# Nanobody variants against a Flavobacteriaceae sensor of ECF-type sigma factor

The target was the sensor of ECF-type sigma factor from Flavobacteriaceae.

Target sequence, possibly one domain of the protein: MKTYISTLFVLLFTVSVFAQHKDRERIQALKVSFITEKLDLTAKEAQAFWPIYNAYDEKSRKCKYEDMRGIRKEIKDNAATLTDAKAEELLEKFVQAENTLHQERVNLIVNLKKIISPKKIILLKATEDDFNRKLFDEYKKRKREGKTE

Starting nanobody, numbered sequentially along the chain: DVQLVESGGGLVQPGGSLRLSCAASGFTISDYVMGWFRQAPGKEREFIGAIFKKNGFTYYAVSEKGRFTISRDNSKNTLYLQMNSLRPEDTAVYYCAAARDNALFMEPEKYYYWGQGTLVTVSS

In silico complex, binder last:
């Protein structure tokens, strides 16, 4: 699971700053098109949905790719010398990061209930997974064709 | 048979507003993704925004935050671009275009039909 997102994310970061912005915008546009169509959002629903979802996504990505990745890196780099005191500190950070992700998902559901049906909300998770799978499959296809390292 | 004709371009002062029209013939615009693009001299064609065929959802390039509004009037088979708070860097030829599929709506090469463009000049 981490492999799909992390691999694509790392490859995007090896591009120039300008090219990185273009690739990110393209991926975001694909996500907007895919989720909007798969959830059958009306124009009114989509106009309300995307600001809410984007705010959630930004906070969730920060937690996943800054906080949790930082914890895993510190463990990997220092495993042989890790003290119980440092391990306790890292456990507290990990629990806090997990609580943050959970609360942000709860907040997303609460906010979406105001604008779209529960049926569309419950389909959102599967739709996110389908999008990530398609994005990873496209990355694998481009790597085999020599378009991506 | 298929034709897109942009109009409404012209000279406007910085801070001004302009509404572009794109009249379509030979097809029904609500069956297509309709997009607006622009091209400044010596620059690549730039995506501005699009309106989705199925539900009419509008999506805008990040750089155009809140200044531009896309709409369509299906009874007139016409697409519109309302541009506000215009700046000299908005000077370009503006194109409307049509694609069959909402996917890849930011990619110019996915658009089948293109207008000839209308020039917008923003200068003091």
């Amino acid at each position: 699971m981490k492999t799909y997102i992390s691999t694509l994310f790392v490859l995007l970061f090896t591009v120039s700053v300008f090219a990185q912005h273009k690739d990110r915008e393209r991926i975001q546009a694909l996500k907007v098109s895919f989720i909007t169509e798969k959830l059958d959002l009306t124009a009114k629903e989509a106009q309300a949905f995307w600001p809410i979802y984007n705010a959630y996504d930004e906070k969730s990505r920060k937690c996943k790719y800054e906080d949790m990745r930082g914890i895993r890196k510190e463990i990997k780099d220092n495993a042989a010398t890790l003290t119980d005191a440092k391990a306790e500190e890292l456990l507290e950070k990990f629990v806090q990061a997990e609580n943050t992700l959970h609360q942000e998902r709860v907040n997303l559901i609460v906010n979406l209930k105001k604008i779209i049906s529960p049926k569309k909300i419950i389909l959102l998770k599967a739709t996110e997974d389908d999008f990530n799978r398609k994005l990873f499959d496209e990355y694998k296809k481009r790597k085999r064709e020599g378009k991506t390292e | 048979d298929v034709q897109l004709v942009e109009s409404g371009g012209g000279l406007v002062q910085p801070g001004g507003s302009l509404r572009l029209s794109c009249a379509a013939s030979g097809f029904t615009i609500s069956d297509y993704v309709m997009g607006w693009f622009r091209q400044a001299p010596g620059k690549e064609r730039e995506f501005i925004g699009a309106i989705f065929k199925k539900n009419g959802f509008t999506y805008y390039a990040v750089s155009e935050k809140g200044r531009f509004t896309i709409s369509r009037d299906n009874s007139k088979n016409t697409l519109y671009l309302q541009m506000n708070s215009l700046r000299p860097e908005d000077t370009a030829v503006y194109y409307c275009a049509a694609a069959r599929d909402n996917a890849l709506f930011m990619e110019p090469e996915k658009y089948y039909y293109w207008g000839q463009g209308t020039l917008v000049t923003v200068s003091s």

All structures and binding verdicts here came from computation, and none from experiment.

## CDR3 beside the target's Leu30

The first variant put tyrosine in place of the nanobody's Leu104, in CDR3, and was predicted to bind better than the starting design. The leucine had rested against the target's Leu30, whereas the tyrosine only grazed it, and the neighbouring Phe105 lost its packing against the target's Ser33. These contacts did not explain the gain. The variant became the template, the best design so far and the basis for subsequent mutations.

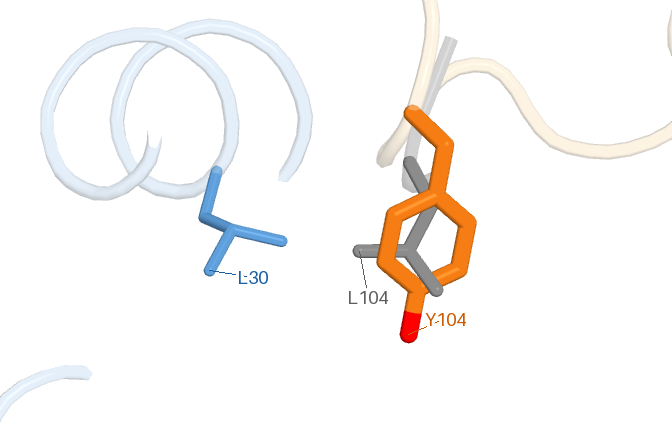
Tyrosine in place of Leu104, with the old side chain in gray, the new one in orange and the target's Leu30 in blue. Only one of the repeated predictions is pictured each time, with dashes for its possible hydrogen bonds; a bond that most other predictions lack is treated as absent in the text.

Alanine in place of the new Tyr104 was predicted to impair binding. Both residues made only glancing contact with the target's Leu30. Nearby, the nanobody's Asn102 and Ala103 gained backbone hydrogen bonds to the target's Ser33, and Phe105 traded the target's Val32 for Ser33. Since tyrosine had outranked both leucine and alanine, a large ring with a polar tip may have suited this spot, and Tyr104 stayed.

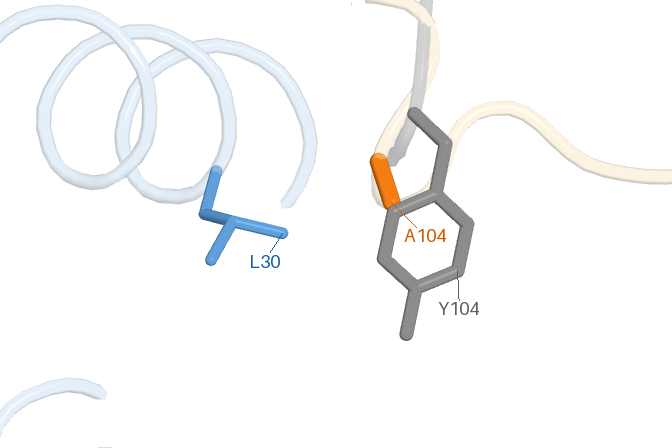
Alanine in place of Tyr104, beside the target's Leu30.

## Side chains along the target's Glu25 to Thr36 helix

In CDR2, histidine in place of Tyr59 gave a variant predicted to bind much worse than the template. Tyr59 had lain against the target's Val32, and with histidine the nanobody could not be placed on the target with confidence. The smaller, more polar ring was probably a poorer cover for the valine's methyl groups.

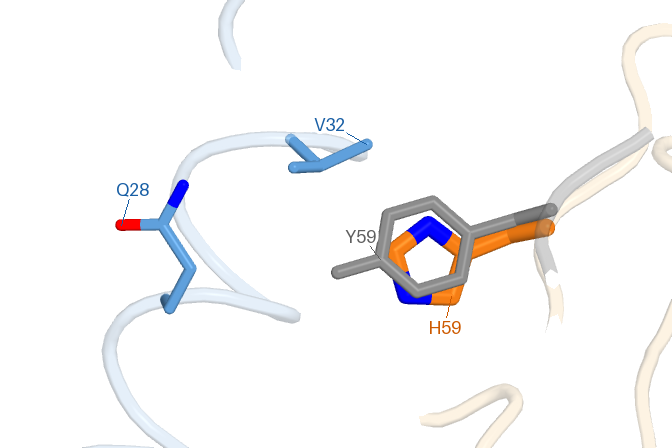
Histidine in place of Tyr59, with the target's Gln28 and Val32.

Tyrosine in place of Phe105, in CDR3, was predicted to impair binding severely. The phenylalanine had covered the target's Ala29 and Val32, and the variant yielded no reliable bound arrangement. The mutation added only a hydroxyl, which suggested that this nonpolar patch offered neither room nor a partner for one.

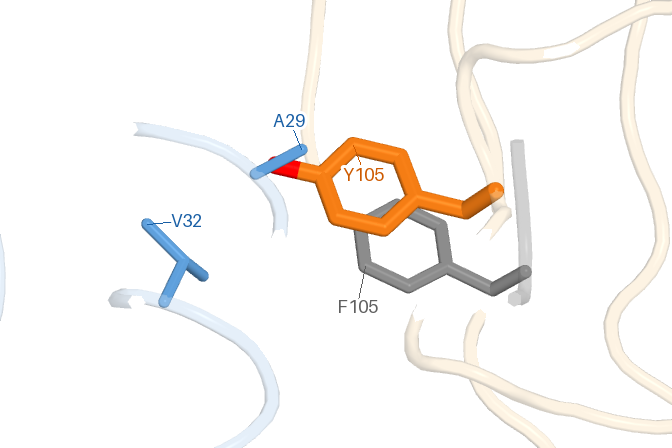
Tyrosine in place of Phe105, with the target's Ala29 and Val32.

With lysine in place of Met106, the next residue in the loop, the nanobody was predicted to bind worse. Methionine had touched both Glu25 and Ala29 of the target. Lysine kept only Ala29 and formed no salt bridge with the glutamate, so it seemed to give up packing without putting its charge to use. The nanobody's Ala103 gained a backbone hydrogen bond to the target's Ser33, evidently too little to compensate.

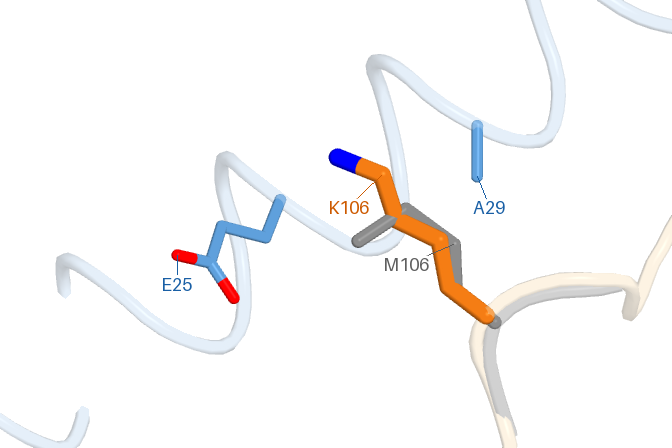
Lysine in place of Met106, with the target's Glu25 and Ala29.

Methionine in place of Phe52, in CDR2, was predicted to make binding much worse. The ring had sat against the target's Ser33 and Thr36, and no trustworthy complex emerged without it. Methionine is also hydrophobic, so the flat, rigid shape of phenylalanine may have been what mattered.

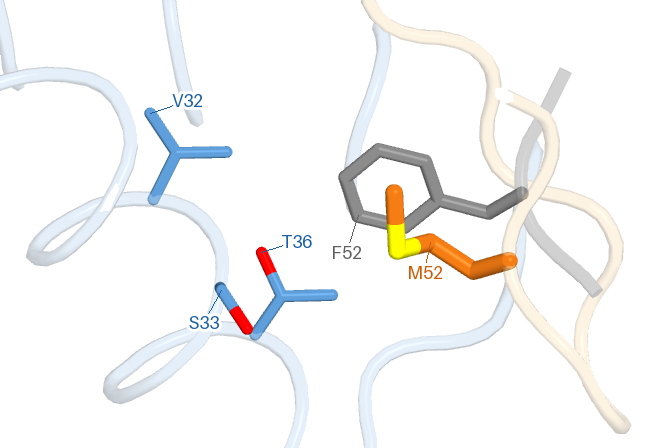
Methionine in place of Phe52, with the target's Val32, Ser33 and Thr36.

## CDR2 around the target's Gln47

A variant with tyrosine in place of Phe57 was predicted to bind about as well as the template. Phenylalanine had nestled among the target's Ala43, Ala46, Gln47 and Trp50, and tyrosine kept all of these but Ala43. In CDR3, Asn102 gained packing against the target's Glu37, while Phe105 lost the target's Val32. A hydroxyl thus appeared tolerable here, unlike at position 105, but it brought no advantage and the template kept Phe57.

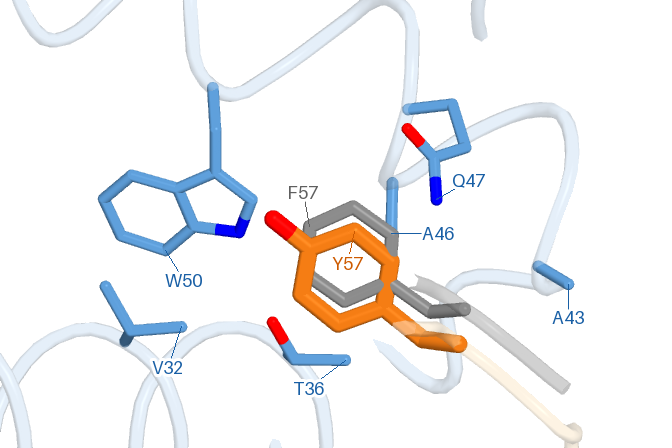
Tyrosine in place of Phe57, with target residues including Ala43, Ala46, Gln47 and Trp50.

Histidine in place of the adjacent Thr58 was predicted to impair binding greatly. In the template, threonine had only brushed the target's Gln47, while histidine leaned on it and made a backbone hydrogen bond to it. The nanobody's Phe57 also reached the target's Val32, and its Ala103 gained a backbone hydrogen bond to the target's Ser33. Nothing in these added contacts accounted for the loss.

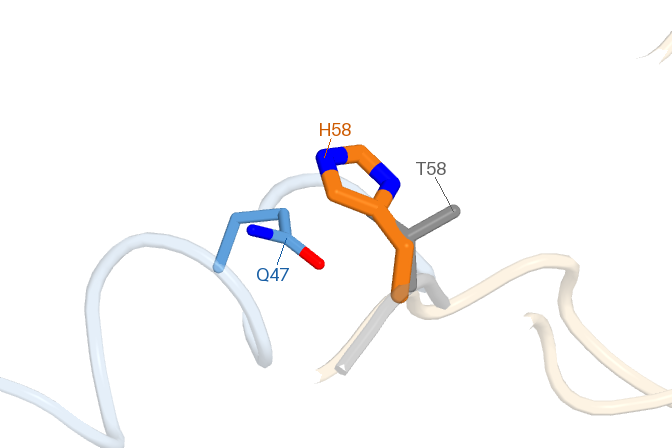
Histidine in place of Thr58, beside the target's Gln47.

## The target's surface from Ser33 to Leu41

Leucine in place of the nanobody's Phe52 produced a variant predicted to bind far worse. Where the ring had met the target's Ser33 and Thr36, the model was now too uncertain to assign contacts. As with methionine, an aliphatic side chain apparently could not stand in for an aromatic face against this helix.

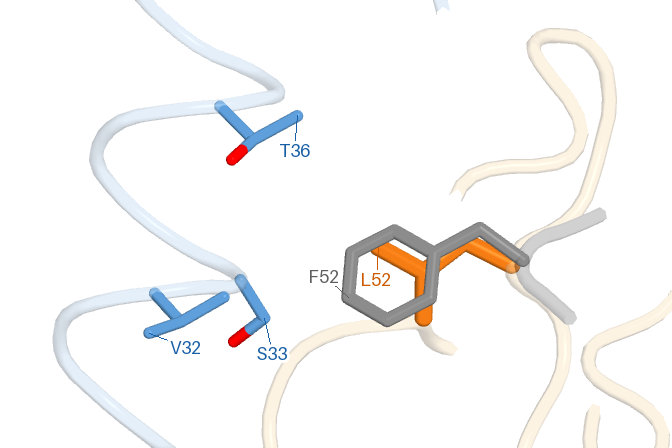
Leucine in place of Phe52, with the target's Val32, Ser33 and Thr36.

Glutamate in place of Phe52 was predicted to impair binding sharply, and it too left the complex unresolved. Besides removing the ring from the target's Ser33 and Thr36, it would have brought a carboxylate near the target's Glu37. Repulsion may have contributed, but the missing ring was the simplest reading of all three mutations at this position.

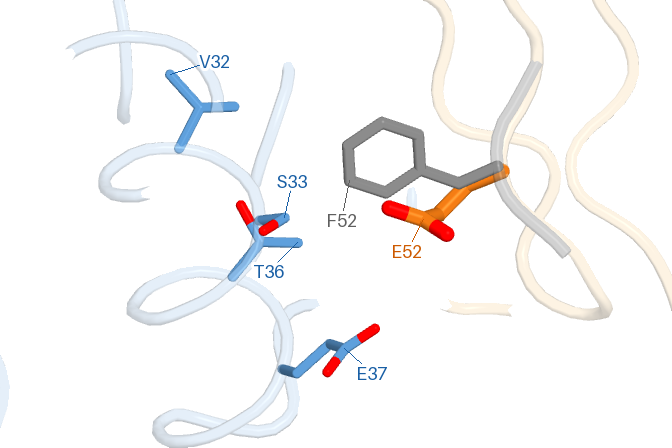
Glutamate in place of Phe52, laid onto the template's pose, with the target's Val32, Ser33, Thr36 and Glu37.

With aspartate in place of Asn55, also in CDR2, the nanobody was predicted to bind much worse. Asparagine had made a hydrogen bond to the backbone of the target's Leu41, and the variant could not be positioned reliably. Aspartate has nearly the same shape but is charged and lacks the amide NH2, so the site probably called for a hydrogen bond donor.

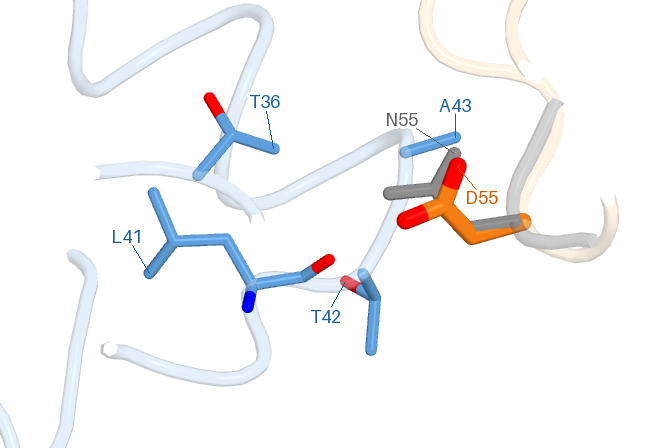
Aspartate in place of Asn55, laid onto the template's pose, with the target's Thr36, Leu41, Thr42 and Ala43.

In CDR3, glycine in place of Asn102 was predicted to impair binding heavily. The asparagine had formed a hydrogen bond with the target's Glu37, and the glycine variant had no convincing binding mode. Losing that bond could have been responsible, as could the extra freedom that glycine gives a loop.

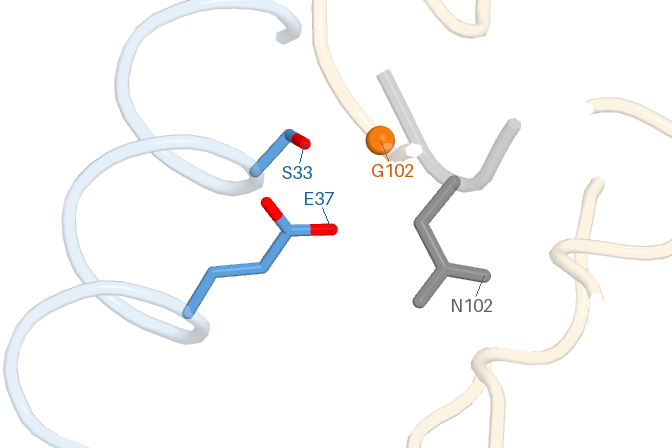
Glycine in place of Asn102, with the target's Ser33 and Glu37.

## CDR2 across the target's Leu41 to Trp50

Tyrosine in place of Thr58 left the nanobody predicted to bind far worse. Threonine's marginal contact with the target's Gln47 gave way to packing and to both backbone and side-chain hydrogen bonds. As with histidine, the nanobody's Phe57 reached the target's Val32 and its Ala103 bonded to the target's Ser33. The contacts again failed to explain the outcome, though two bulky residues faring so badly hinted at a cost in accommodating a ring here.

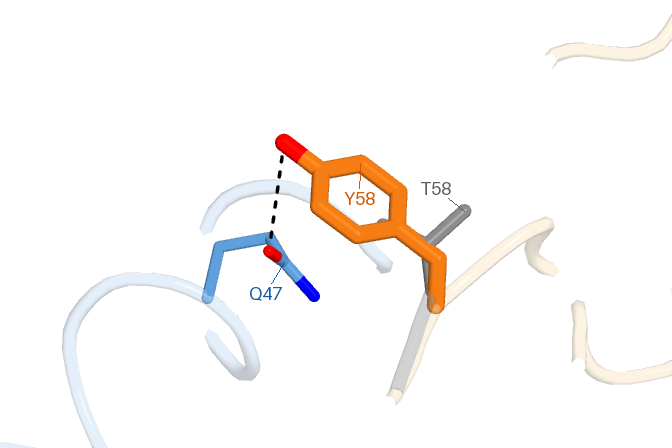
Tyrosine in place of Thr58, beside the target's Gln47.

Leucine in place of Phe57 was predicted to impair binding by a wide margin. The ring had spanned the target's Ala43, Ala46, Gln47 and Trp50, and leucine gave no dependable model of the complex. Given that tyrosine had been tolerated, this surface seemed to need the reach and flatness of an aromatic side chain.

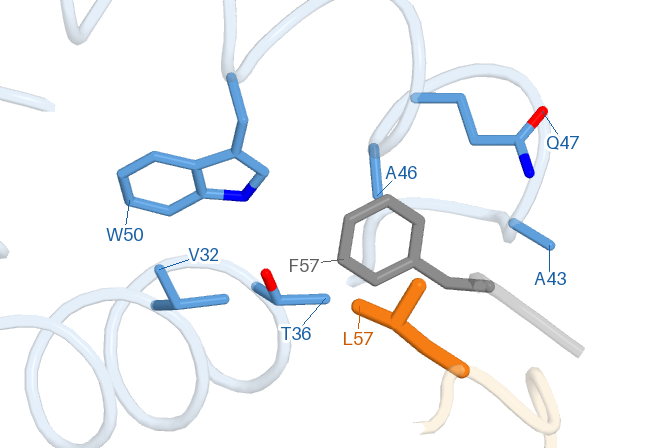
Leucine in place of Phe57, with target residues including Ala43, Ala46, Gln47 and Trp50.

The variant carrying serine in place of Asn55 was predicted to bind worse. The hydrogen bond to the backbone of the target's Leu41 disappeared, and serine merely skimmed the target's Leu41 and Ala43. It was probably too short to make the bond, while its lack of charge may have made it less damaging than aspartate. The template still differed from the start only by Tyr104.

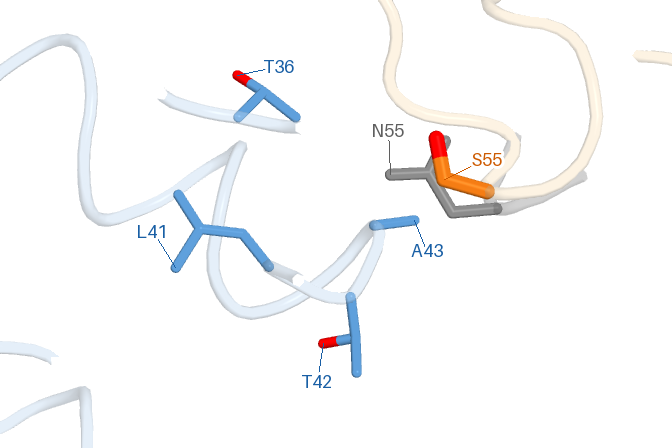
Serine in place of Asn55, with the target's Thr36, Leu41, Thr42 and Ala43.

## CDR3 facing the target's Leu30 and Ser33

Phenylalanine in place of Ala103 was predicted to improve binding. Alanine had scarcely reached the target's Ala29, Leu30 and Ser33. Phenylalanine settled against the target's Leu30, Phe34 and Lys134 and made a backbone hydrogen bond to Ser33. That bond had also appeared in poorer variants, so the likelier source of the gain was the ring covering nonpolar surface beyond alanine's reach.

Other shifts may have helped. The nanobody's Tyr104 gained a hydrogen bond to the target's Glu138, its framework residue Val62 made a backbone hydrogen bond to the target's Glu25, and its Phe105 exchanged the target's Val32 for Ser33. This variant became the template.

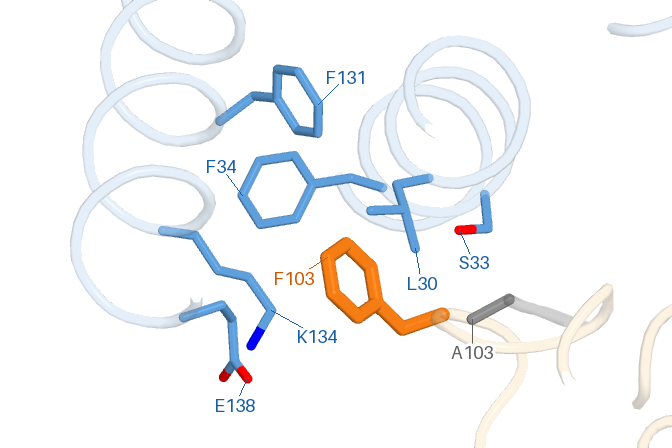
Phenylalanine in place of Ala103, with the target's Leu30, Ser33, Phe34, Phe131, Lys134 and Glu138.

## The whole interface

The best design combined Phe103 with Tyr104. It was predicted to bind far better than the starting nanobody, and its interface was modelled with moderate confidence.

Its sequence: DVQLVESGGGLVQPGGSLRLSCAASGFTISDYVMGWFRQAPGKEREFIGAIFKKNGFTYYAVSEKGRFTISRDNSKNTLYLQMNSLRPEDTAVYYCAAARDNFYFMEPEKYYYWGQGTLVTVSS

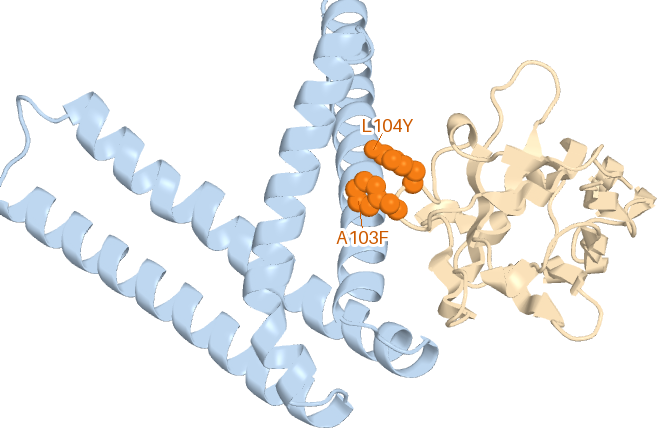
The final complex, with the target in pale blue, the nanobody in pale orange and the side chains that differ from the start as orange spheres.

The predictions favored a binder that laid aromatic rings along the target's helices. In CDR2, that meant Phe52 against the target's Ser33 and Thr36, phenylalanine or tyrosine at 57 beside the target's Trp50, and Tyr59 on the target's Val32. In CDR3, it meant Phe103 and Tyr104 around the target's Leu30, with Phe105 and the nonpolar Met106 over the target's Ala29. Asparagine was preferred at binder positions 55 and 102, although the bond from Asn102 to the target's Glu37 was not among the final contacts. The nanobody's Glu107 formed a salt bridge with the target's Arg26 but was never varied.

The predictions argued against non-aromatic residues at binder positions 52 and 57, bulky rings at 58, histidine at 59, aspartate or serine at 55, glycine at 102, alanine at 104, a hydroxyl on the ring at 105 and lysine at 106. Extra contacts alone were a poor guide, as the modelled preference for the small Thr58 showed.